# Nanobody edits against a TIGR01244 family phosphatase

Target, a phosphatase from Pseudomonadota: MSFQQLSSNFAVAGQISVEDLTPIAQAGFKSIICNRPDNEGPDQTNFSIIENAAKALGLQTRYLPAISGQVSSDHGHAMALLLKELPGPVLAYCRSGARSTNIWQLAQQSDSL

Starting nanobody, numbered sequentially along its chain: QVQLVESGGALVQPGGSLRLSCAASGFTVSTAVVRWYRQAPGKEREWVAGMIFRLGIASYEDSVKGRFTISRDDARNTVYLQMNSLKPEDTAVYYCNVLSRGNYWGQGTQVTVSS

This is the structural model for those sequences.
């Protein structure tokens, strides 16, 4: 339920659940990106469950998992492509939001290389 | 040196299909970030599609989604853009772009969709 705004069009959060999706849509987000690999933690709602419930609310979703400690420039490039495609504002999430933040920072550098 | 050569552009009728090729030398496409751009007469070059092959992540501009698909042939070190259900609005010069150790562009291939 708590989000950290990183730009006017992008925010990050920790793990979300199905119950969070209605508040997310009501906050004006149009797309969700999952950066957390399925089955990473015991209290985790896996991506397909989020994806199915989000579709019913008109939210687009994409899966871009990154293993903790293994965020790379490829993840940044992938995020940059997804942000070109997906309607904003976009919410990205992982366990705590830290991976999503790192990936977004790398995405901001993608076209400059 | 790194070189990209696009081919496969042609004149086709609306509803037709084309497959564009982007043949690469000097680097391996299977680990690259590949993007396709197009430029219609009198317009700015615009992004069409992209692929991160290492992650299996593809992205497509809304007007081409469901009609265009990026693929590759590793044996020929070549990337493809399969274009189906072509429309007059798809008329443009198509450019292959590869981001690897540098940012590389091909010379473009002309696609014309007209009856």
């Amino acid at each position: 339920m708590s989000f950290q705004q990183l730009s006017s069009n992008f925010a990050v959060a920790g793990q979300i659940s199905v119950e969070d999706l209605t508040p997310i849509a009501q906050a004006g987000f149009k797309s969700i990106i999952c950066n957390r690999p399925d089955n990473e933690g015991p209290d985790q709602t896996n991506f397909s469950i989020i994806e199915n419930a989000a579709k019913a609310l008109g939210l687009q979703t994409r899966y871009l998992p990154a293993i903790s400690g293994q965020v790379s420039s490829d993840h940044g490039h992938a995020m940059a492509l997804l942000l070109k495609e997906l309607p904003g504002p976009v919410l990205a999430y992982c366990r705590s939001g830290a991976r999503s933040t790192n990936i977004w920072q790398l995405a901001q550098q993608s076209d400059s290389l | 040196q790194v070189q990209l050569v696009e081919s496969g552009g042609a004149l086709v009728q609306p509803g037709g299909s084309l497959r564009l090729s982007c043949a690469a030398s000097g680097f391996t496409v299977s680990t690259a970030v590949v993007r396709w751009y197009r430029q219609a007469p009198g317009k700015e070059r615009e992004w069409v599609a992209g692929m991160i092959f290492r992650l299996g992540i593809a992205s497509y501009e809304d007007s081409v989604k469901g009609r265009f698909t990026i693929s590759r042939d590793d044996a020929r070190n070549t990337v493809y853009l399969q274009m189906n259900s072509l429309k007059p609005e798809d008329t443009a010069v198509y450019y292959c772009n590869v981001l690897s150790r540098g940012n590389y562009w091909g010379q473009g291939t002309q696609v014309t969709v007209s009856s």

All structures and binding effects here are computed, and none has been measured.

## 1. Gly50Asp

Following Gly50Asp, how does the binder compare with the starting design?

Prediction: It binds far worse. Gly50, in the binder's CDR2, only grazes target Leu81, and the mutant cannot be placed reliably on the target. Aspartate probably brings unwelcome bulk and charge beside this hydrophobic side chain. The starting design remains the running best.

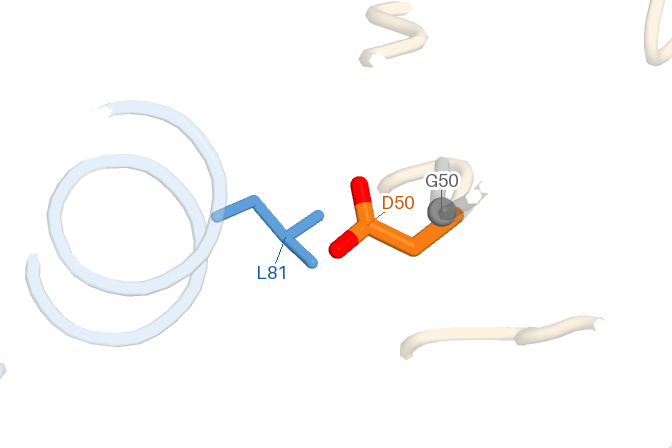
Gly50Asp overlaid on the earlier pose near target Leu81, with old side chains gray, new ones orange and target residues blue throughout the close-ups. The close-ups each come from a single predicted structure, whose polar contacts are dashed; the discussion ignores those that don't recur across predictions.

## 2. Asn103Trp

Will the target be bound less tightly after Asn103Trp?

Prediction: No, more tightly. In CDR3, Asn103 merely brushes target Leu113, whereas tryptophan rests against target Asp111. Binder Tyr37 also gains a hydrogen bond to the Leu113 backbone. Better engagement of the target's C-terminal tail may explain the gain. This mutant becomes the running best.

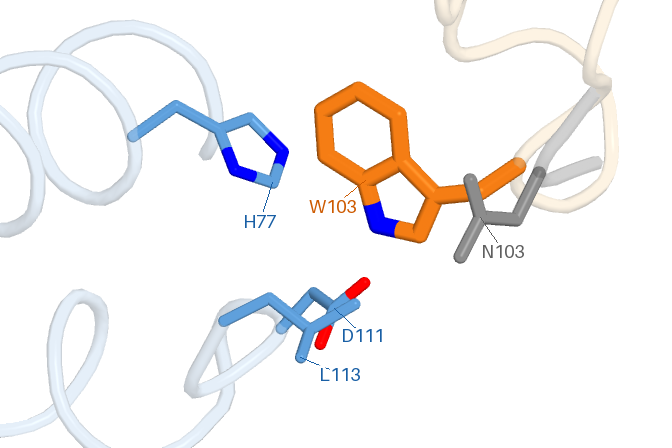
Asn103Trp with target His77, Asp111 and Leu113.

## 3. Ile57Thr

Does the Ile57Thr mutant bind more tightly than the running best?

Prediction: No, binding is far weaker. Ile57 in CDR2 sits against a nonpolar patch formed by target Leu64, Ala78 and Leu82. With threonine, no dependable binding arrangement emerges. A shorter side chain bearing a hydroxyl presumably covers that patch poorly, and Ile57 stays.

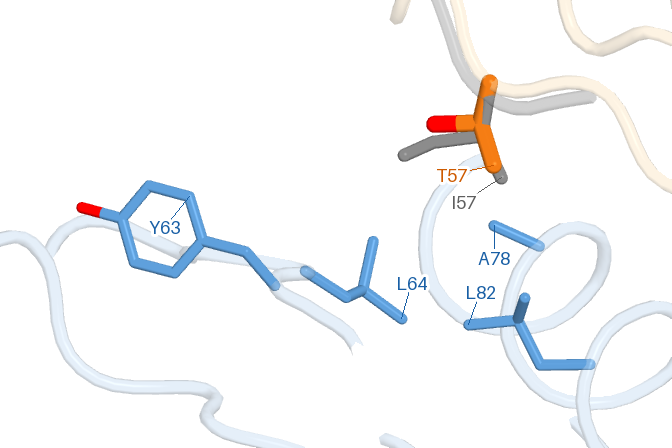
Ile57Thr overlaid on the earlier pose, with target Tyr63, Leu64, Ala78 and Leu82.

## 4. Leu55Thr/Ala58Tyr

Would you expect Leu55Thr/Ala58Tyr to loosen the binder's hold?

Prediction: Yes, it loosens greatly. Both positions are in CDR2, where Leu55 lies against target Asp74 and His75, and Ala58 hardly reaches target Glu85. The mutant's position on the target is uncertain. Lost leucine packing or the added aromatic bulk could be responsible, and neither edit is kept.

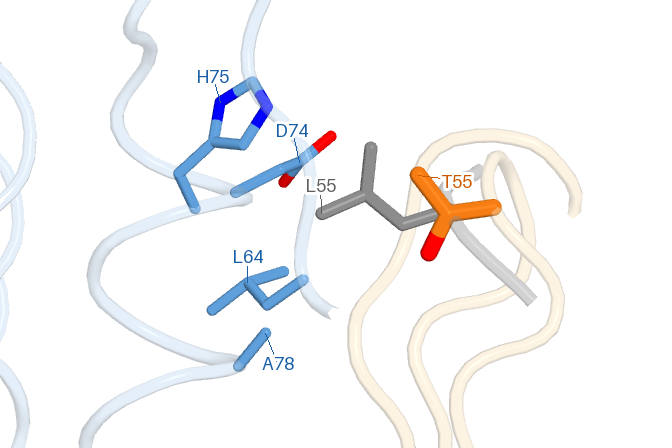
Leu55Thr overlaid on the earlier pose, with target Leu64, Asp74, His75 and Ala78.

## 5. Thr31Asn/Ile57Val

Does Thr31Asn/Ile57Val raise, lower or preserve binding?

Prediction: It lowers it. Position 31 in CDR1 makes no lasting contact with either side chain. Val57 still meets target Ala78 and Leu82 but loses isoleucine's contact with Leu64. Shorter reach is a plausible cause, consistent with Ile57Thr, although Thr31Asn may contribute. Both edits are dropped.

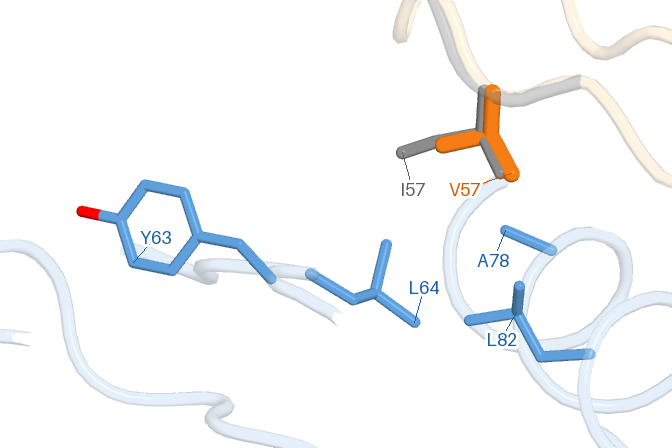
Ile57Val with target Tyr63, Leu64, Ala78 and Leu82.

## 6. Arg54Tyr

What's the binding verdict on Arg54Tyr?

Prediction: Unfavorable, with much weaker binding. Arg54 in CDR2 leans on target Asp74 and forms a salt bridge with it. The tyrosine mutant yields no trustworthy complex. A neutral ring cannot replace that charge pairing, which likely explains the loss. Arg54 stays.

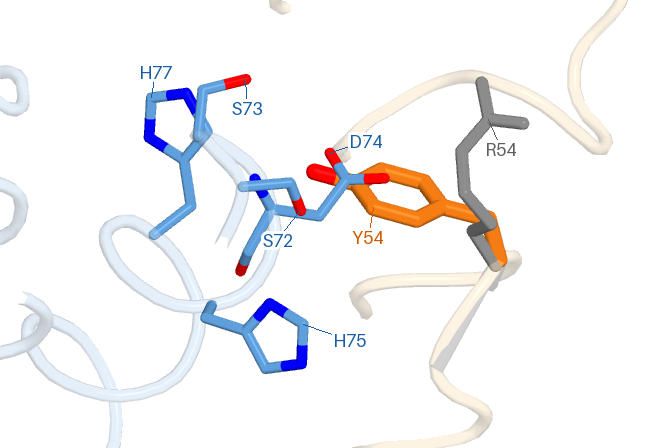
Arg54Tyr overlaid on the earlier pose, with target Ser72, Ser73, Asp74, His75 and His77.

## 7. Ser59Arg

Following Ser59Arg, how does the binder compare with the running best?

Prediction: It binds far worse. Ser59 in CDR2 nestles against target Leu81 and Glu85, hydrogen bonding to Glu85 and the Leu81 backbone. Arginine could in principle pair with glutamate, yet the mutant has no well-defined placement. The site probably needs a small hydrogen-bonding group, so the running best keeps serine.

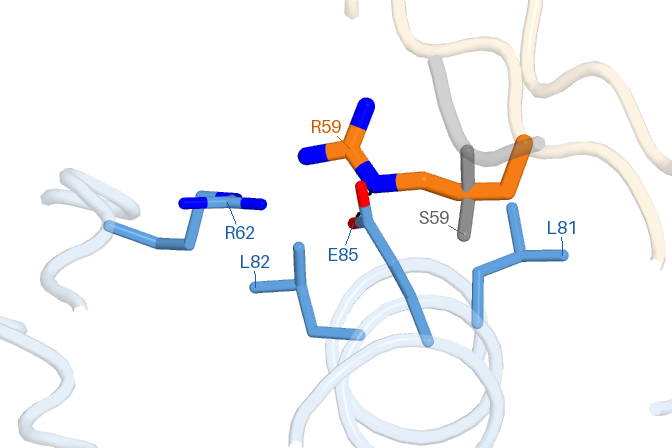
Ser59Arg with target Arg62, Leu81, Leu82 and Glu85.

## 8. Arg35His

Will the target be bound less tightly after Arg35His?

Prediction: Yes, much less tightly. Arg35 in CDR1 touches target Leu81 and Asp111, forming a salt bridge with the latter. With histidine, the complex is too uncertain to interpret. Being shorter and mostly uncharged, histidine probably cannot link those two residues. The edit is dropped.

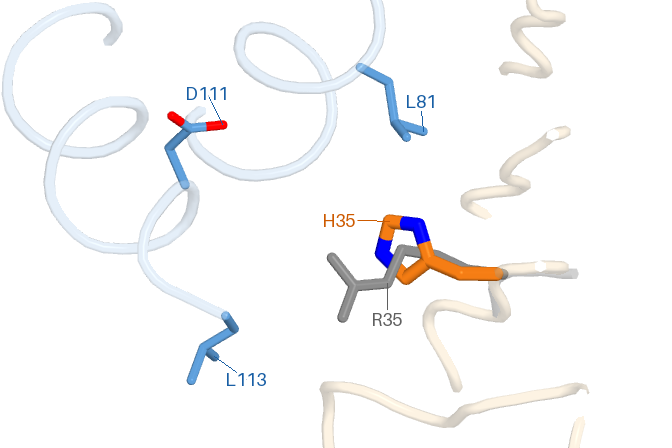
Arg35His with target Leu81, Asp111 and Leu113.

## 9. Arg54His/Ser59Asn

Does the Arg54His/Ser59Asn mutant bind more tightly than the running best?

Prediction: No, binding is far weaker. The edits replace the arginine paired with target Asp74 and the serine bonded to target Leu81 and Glu85, and no reliable fit is found. Histidine has little positive charge and asparagine needs more room than serine, so either could be responsible. Neither is carried forward.

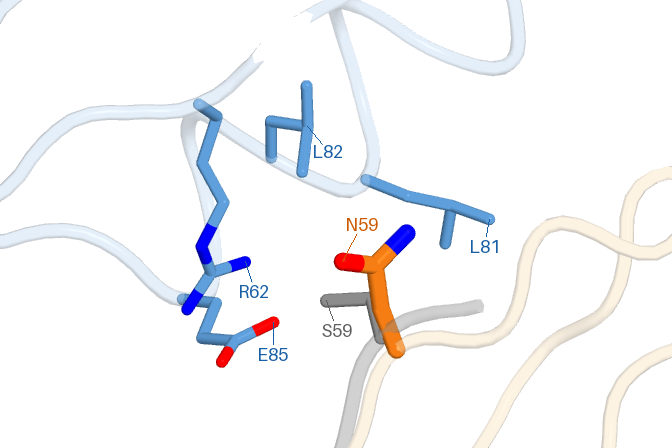
Ser59Asn overlaid on the earlier pose, with target Arg62, Leu81, Leu82 and Glu85.

## 10. Val33Ile/Trp103Gly

Would you expect Val33Ile/Trp103Gly to loosen the binder's hold?

Prediction: Yes, it loosens. Ile33 in CDR1 meets target His77 as valine does, but Gly103 gives up tryptophan's contact with target Asp111. Elsewhere, binder Arg54 stops packing against Asp74, while binder Leu99 reaches Asp111 and the binder's Ala58 backbone hydrogen bonds to target Arg62. The losses may outweigh the gains, though neither edit is isolated. Both are dropped.

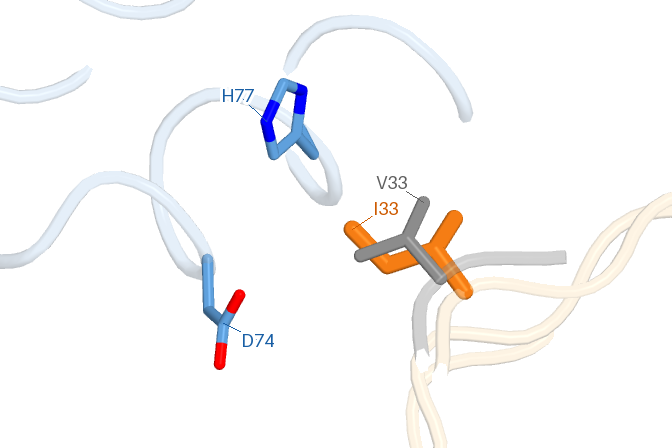
Val33Ile with target Asp74 and His77.

## 11. Leu55Gln

Does Leu55Gln raise, lower or preserve binding?

Prediction: It lowers it sharply. Binder Leu55 rests on target Asp74 and His75, whose polarity might seem to invite glutamine. Yet the mutant finds no convincing seat. Leucine's nonpolar surface probably matters more here than potential hydrogen bonds, and it stays.

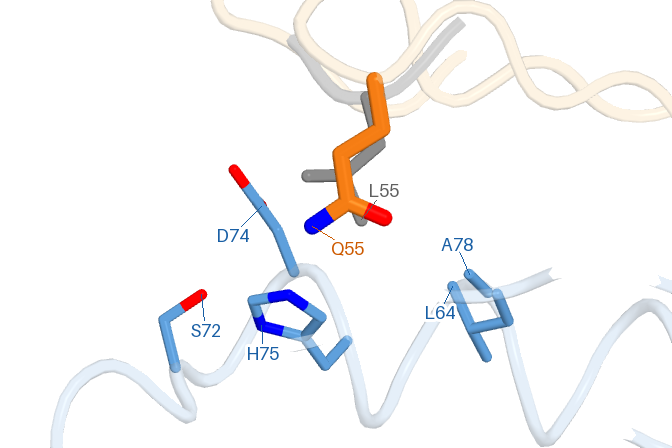
Leu55Gln overlaid on the earlier pose, with target Leu64, Ser72, Asp74, His75 and Ala78.

## 12. Leu55Asn

What's the binding verdict on Leu55Asn?

Prediction: Unfavorable, with much weaker binding. Asparagine roughly mimics leucine's branched outline, but the mutant has no dependable orientation on the target. This suggests that packing against target Asp74 and His75 needs hydrophobic character as well as shape. The running best is unchanged.

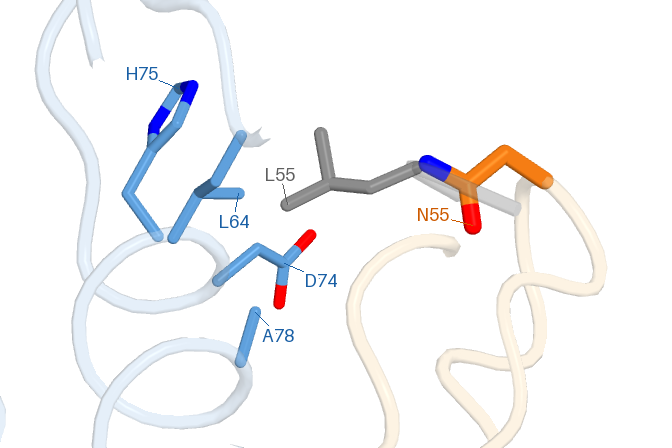
Leu55Asn overlaid on the earlier pose, with target Leu64, Asp74, His75 and Ala78.

## 13. Ile52Val/Ser100Arg

Following Ile52Val/Ser100Arg, how does the binder compare with the running best?

Prediction: It binds better. Val52 in CDR2 retains isoleucine's contacts with target Asp74, His77 and Ala78 but loses the one with Leu81. Position 100 in CDR3 has no persistent target contact as serine or arginine. The contacts do not explain the gain, and neither edit can be credited alone. Both join Trp103 in the new running best.

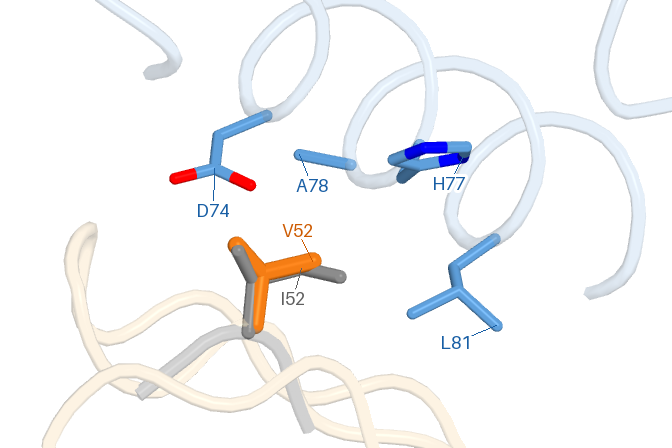
Ile52Val with target Asp74, His77, Ala78 and Leu81.

## 14. Trp103Asn

Will the target be bound less tightly after Trp103Asn?

Prediction: No, more tightly. With Val52 and Arg100 present, Trp103 only skims target Leu113, while the restored asparagine hydrogen bonds to target Asp111. Binder Arg35 gains a hydrogen bond to the Asp111 backbone, and binder Leu99 now lies against that residue. As in mutant 2, the favored side chain is the one engaging Asp111, which appears to depend on the surrounding sequence. This mutant becomes the running best.

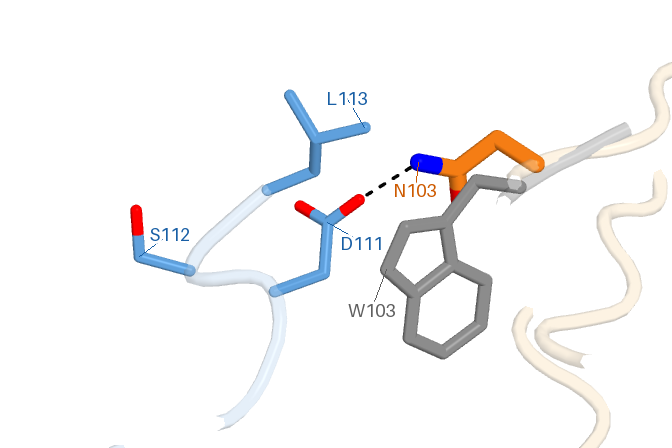
Trp103Asn with target Asp111, Ser112 and Leu113.

## 15. Val52Gly

Does the Val52Gly mutant bind more tightly than the running best?

Prediction: No, binding is far weaker. Binder Val52 fits against target Asp74, His77 and Ala78, and without its side chain the complex is poorly defined. Valine and isoleucine both cover this helical surface, whereas glycine probably leaves a gap and may make CDR2 more flexible. Val52 stays.

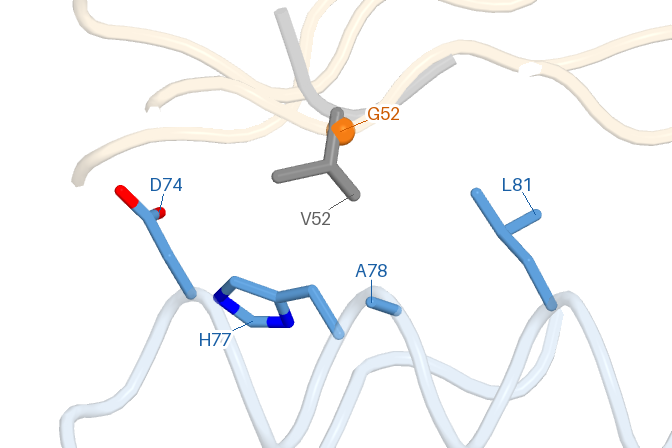
Val52Gly overlaid on the earlier pose, with target Asp74, His77, Ala78 and Leu81.

## 16. Leu55Arg

Would you expect Leu55Arg to loosen the binder's hold?

Prediction: Yes, it loosens greatly. Arginine offers a charge complementary to target Asp74, but no credible binding geometry results. Binder Arg54 already pairs with that aspartate, and the likely cost is again the loss of leucine's nonpolar packing on Asp74 and His75. The edit is dropped.

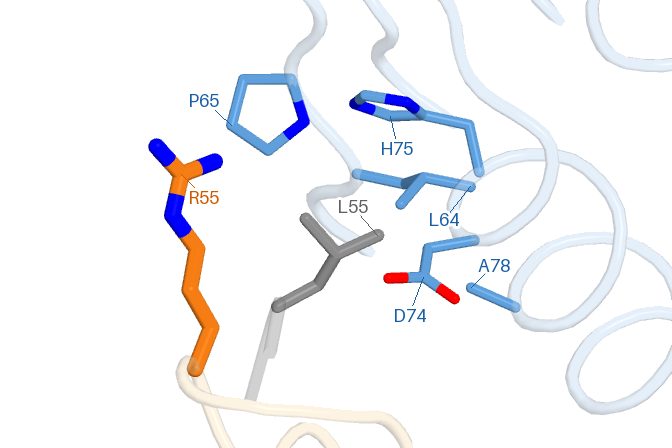
Leu55Arg overlaid on the earlier pose, with target Leu64, Pro65, Asp74, His75 and Ala78.

## 17. Leu55Tyr/Ser59Arg

Does Leu55Tyr/Ser59Arg raise, lower or preserve binding?

Prediction: It lowers it sharply. Larger side chains replace the leucine against target Asp74 and His75 and the serine bonded to target Leu81 and Glu85, leaving the binder's placement unresolved. Ser59Arg alone causes a large predicted loss in mutant 7, so little can be concluded about tyrosine. Neither edit is kept.

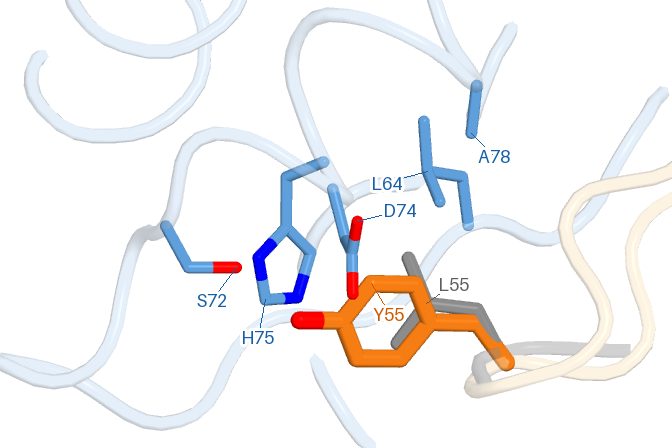
Leu55Tyr overlaid on the earlier pose, with target Leu64, Ser72, Asp74, His75 and Ala78.

## The overall best and what the target wants

The overall best is mutant 14, which differs from the start only by Ile52Val/Ser100Arg. It has a confidently modelled interface and is predicted to bind far better than the starting design.

Final sequence: QVQLVESGGALVQPGGSLRLSCAASGFTVSTAVVRWYRQAPGKEREWVAGMVFRLGIASYEDSVKGRFTISRDDARNTVYLQMNSLKPEDTAVYYCNVLRRGNYWGQGTQVTVSS

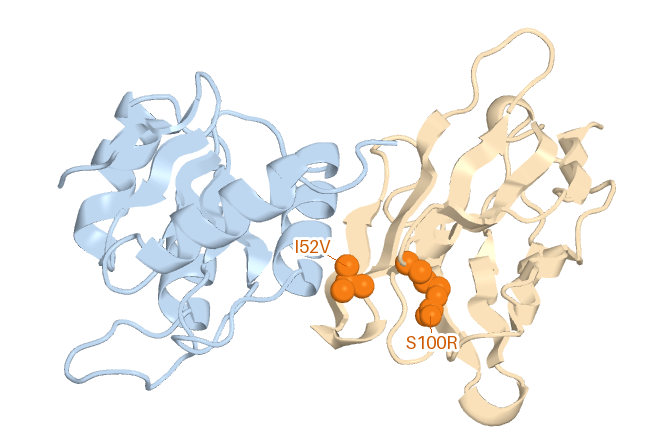
The final complex, with the target pale blue, the binder pale orange and side chains differing from the start as orange spheres.

The predictions favor a close fit between CDR2 and the target's helical surface from Asp74 to Glu85. The binder's preferred nonpolar side chains are valine at 52, introduced together with Arg100, leucine at 55, and isoleucine at 57, long enough to reach target Leu64. They sit alongside Arg54, paired with target Asp74, and the small Ser59, hydrogen bonded to target Leu81 and Glu85. Binder Trp47, Tyr60 and Lys65 add modelled contacts along this surface but are never varied.

At the target's tail, the predictions favor arginine at binder position 35 and a side chain at 103 that engages Asp111, here asparagine. Binder Leu99 and Tyr37 add contacts with Asp111 and Leu113, respectively.

The predictions argue against aspartate at binder position 50, glycine at 52, polar or charged replacements at 55, shorter side chains at 57, larger ones at 59, and giving up the arginine at 35 or 54.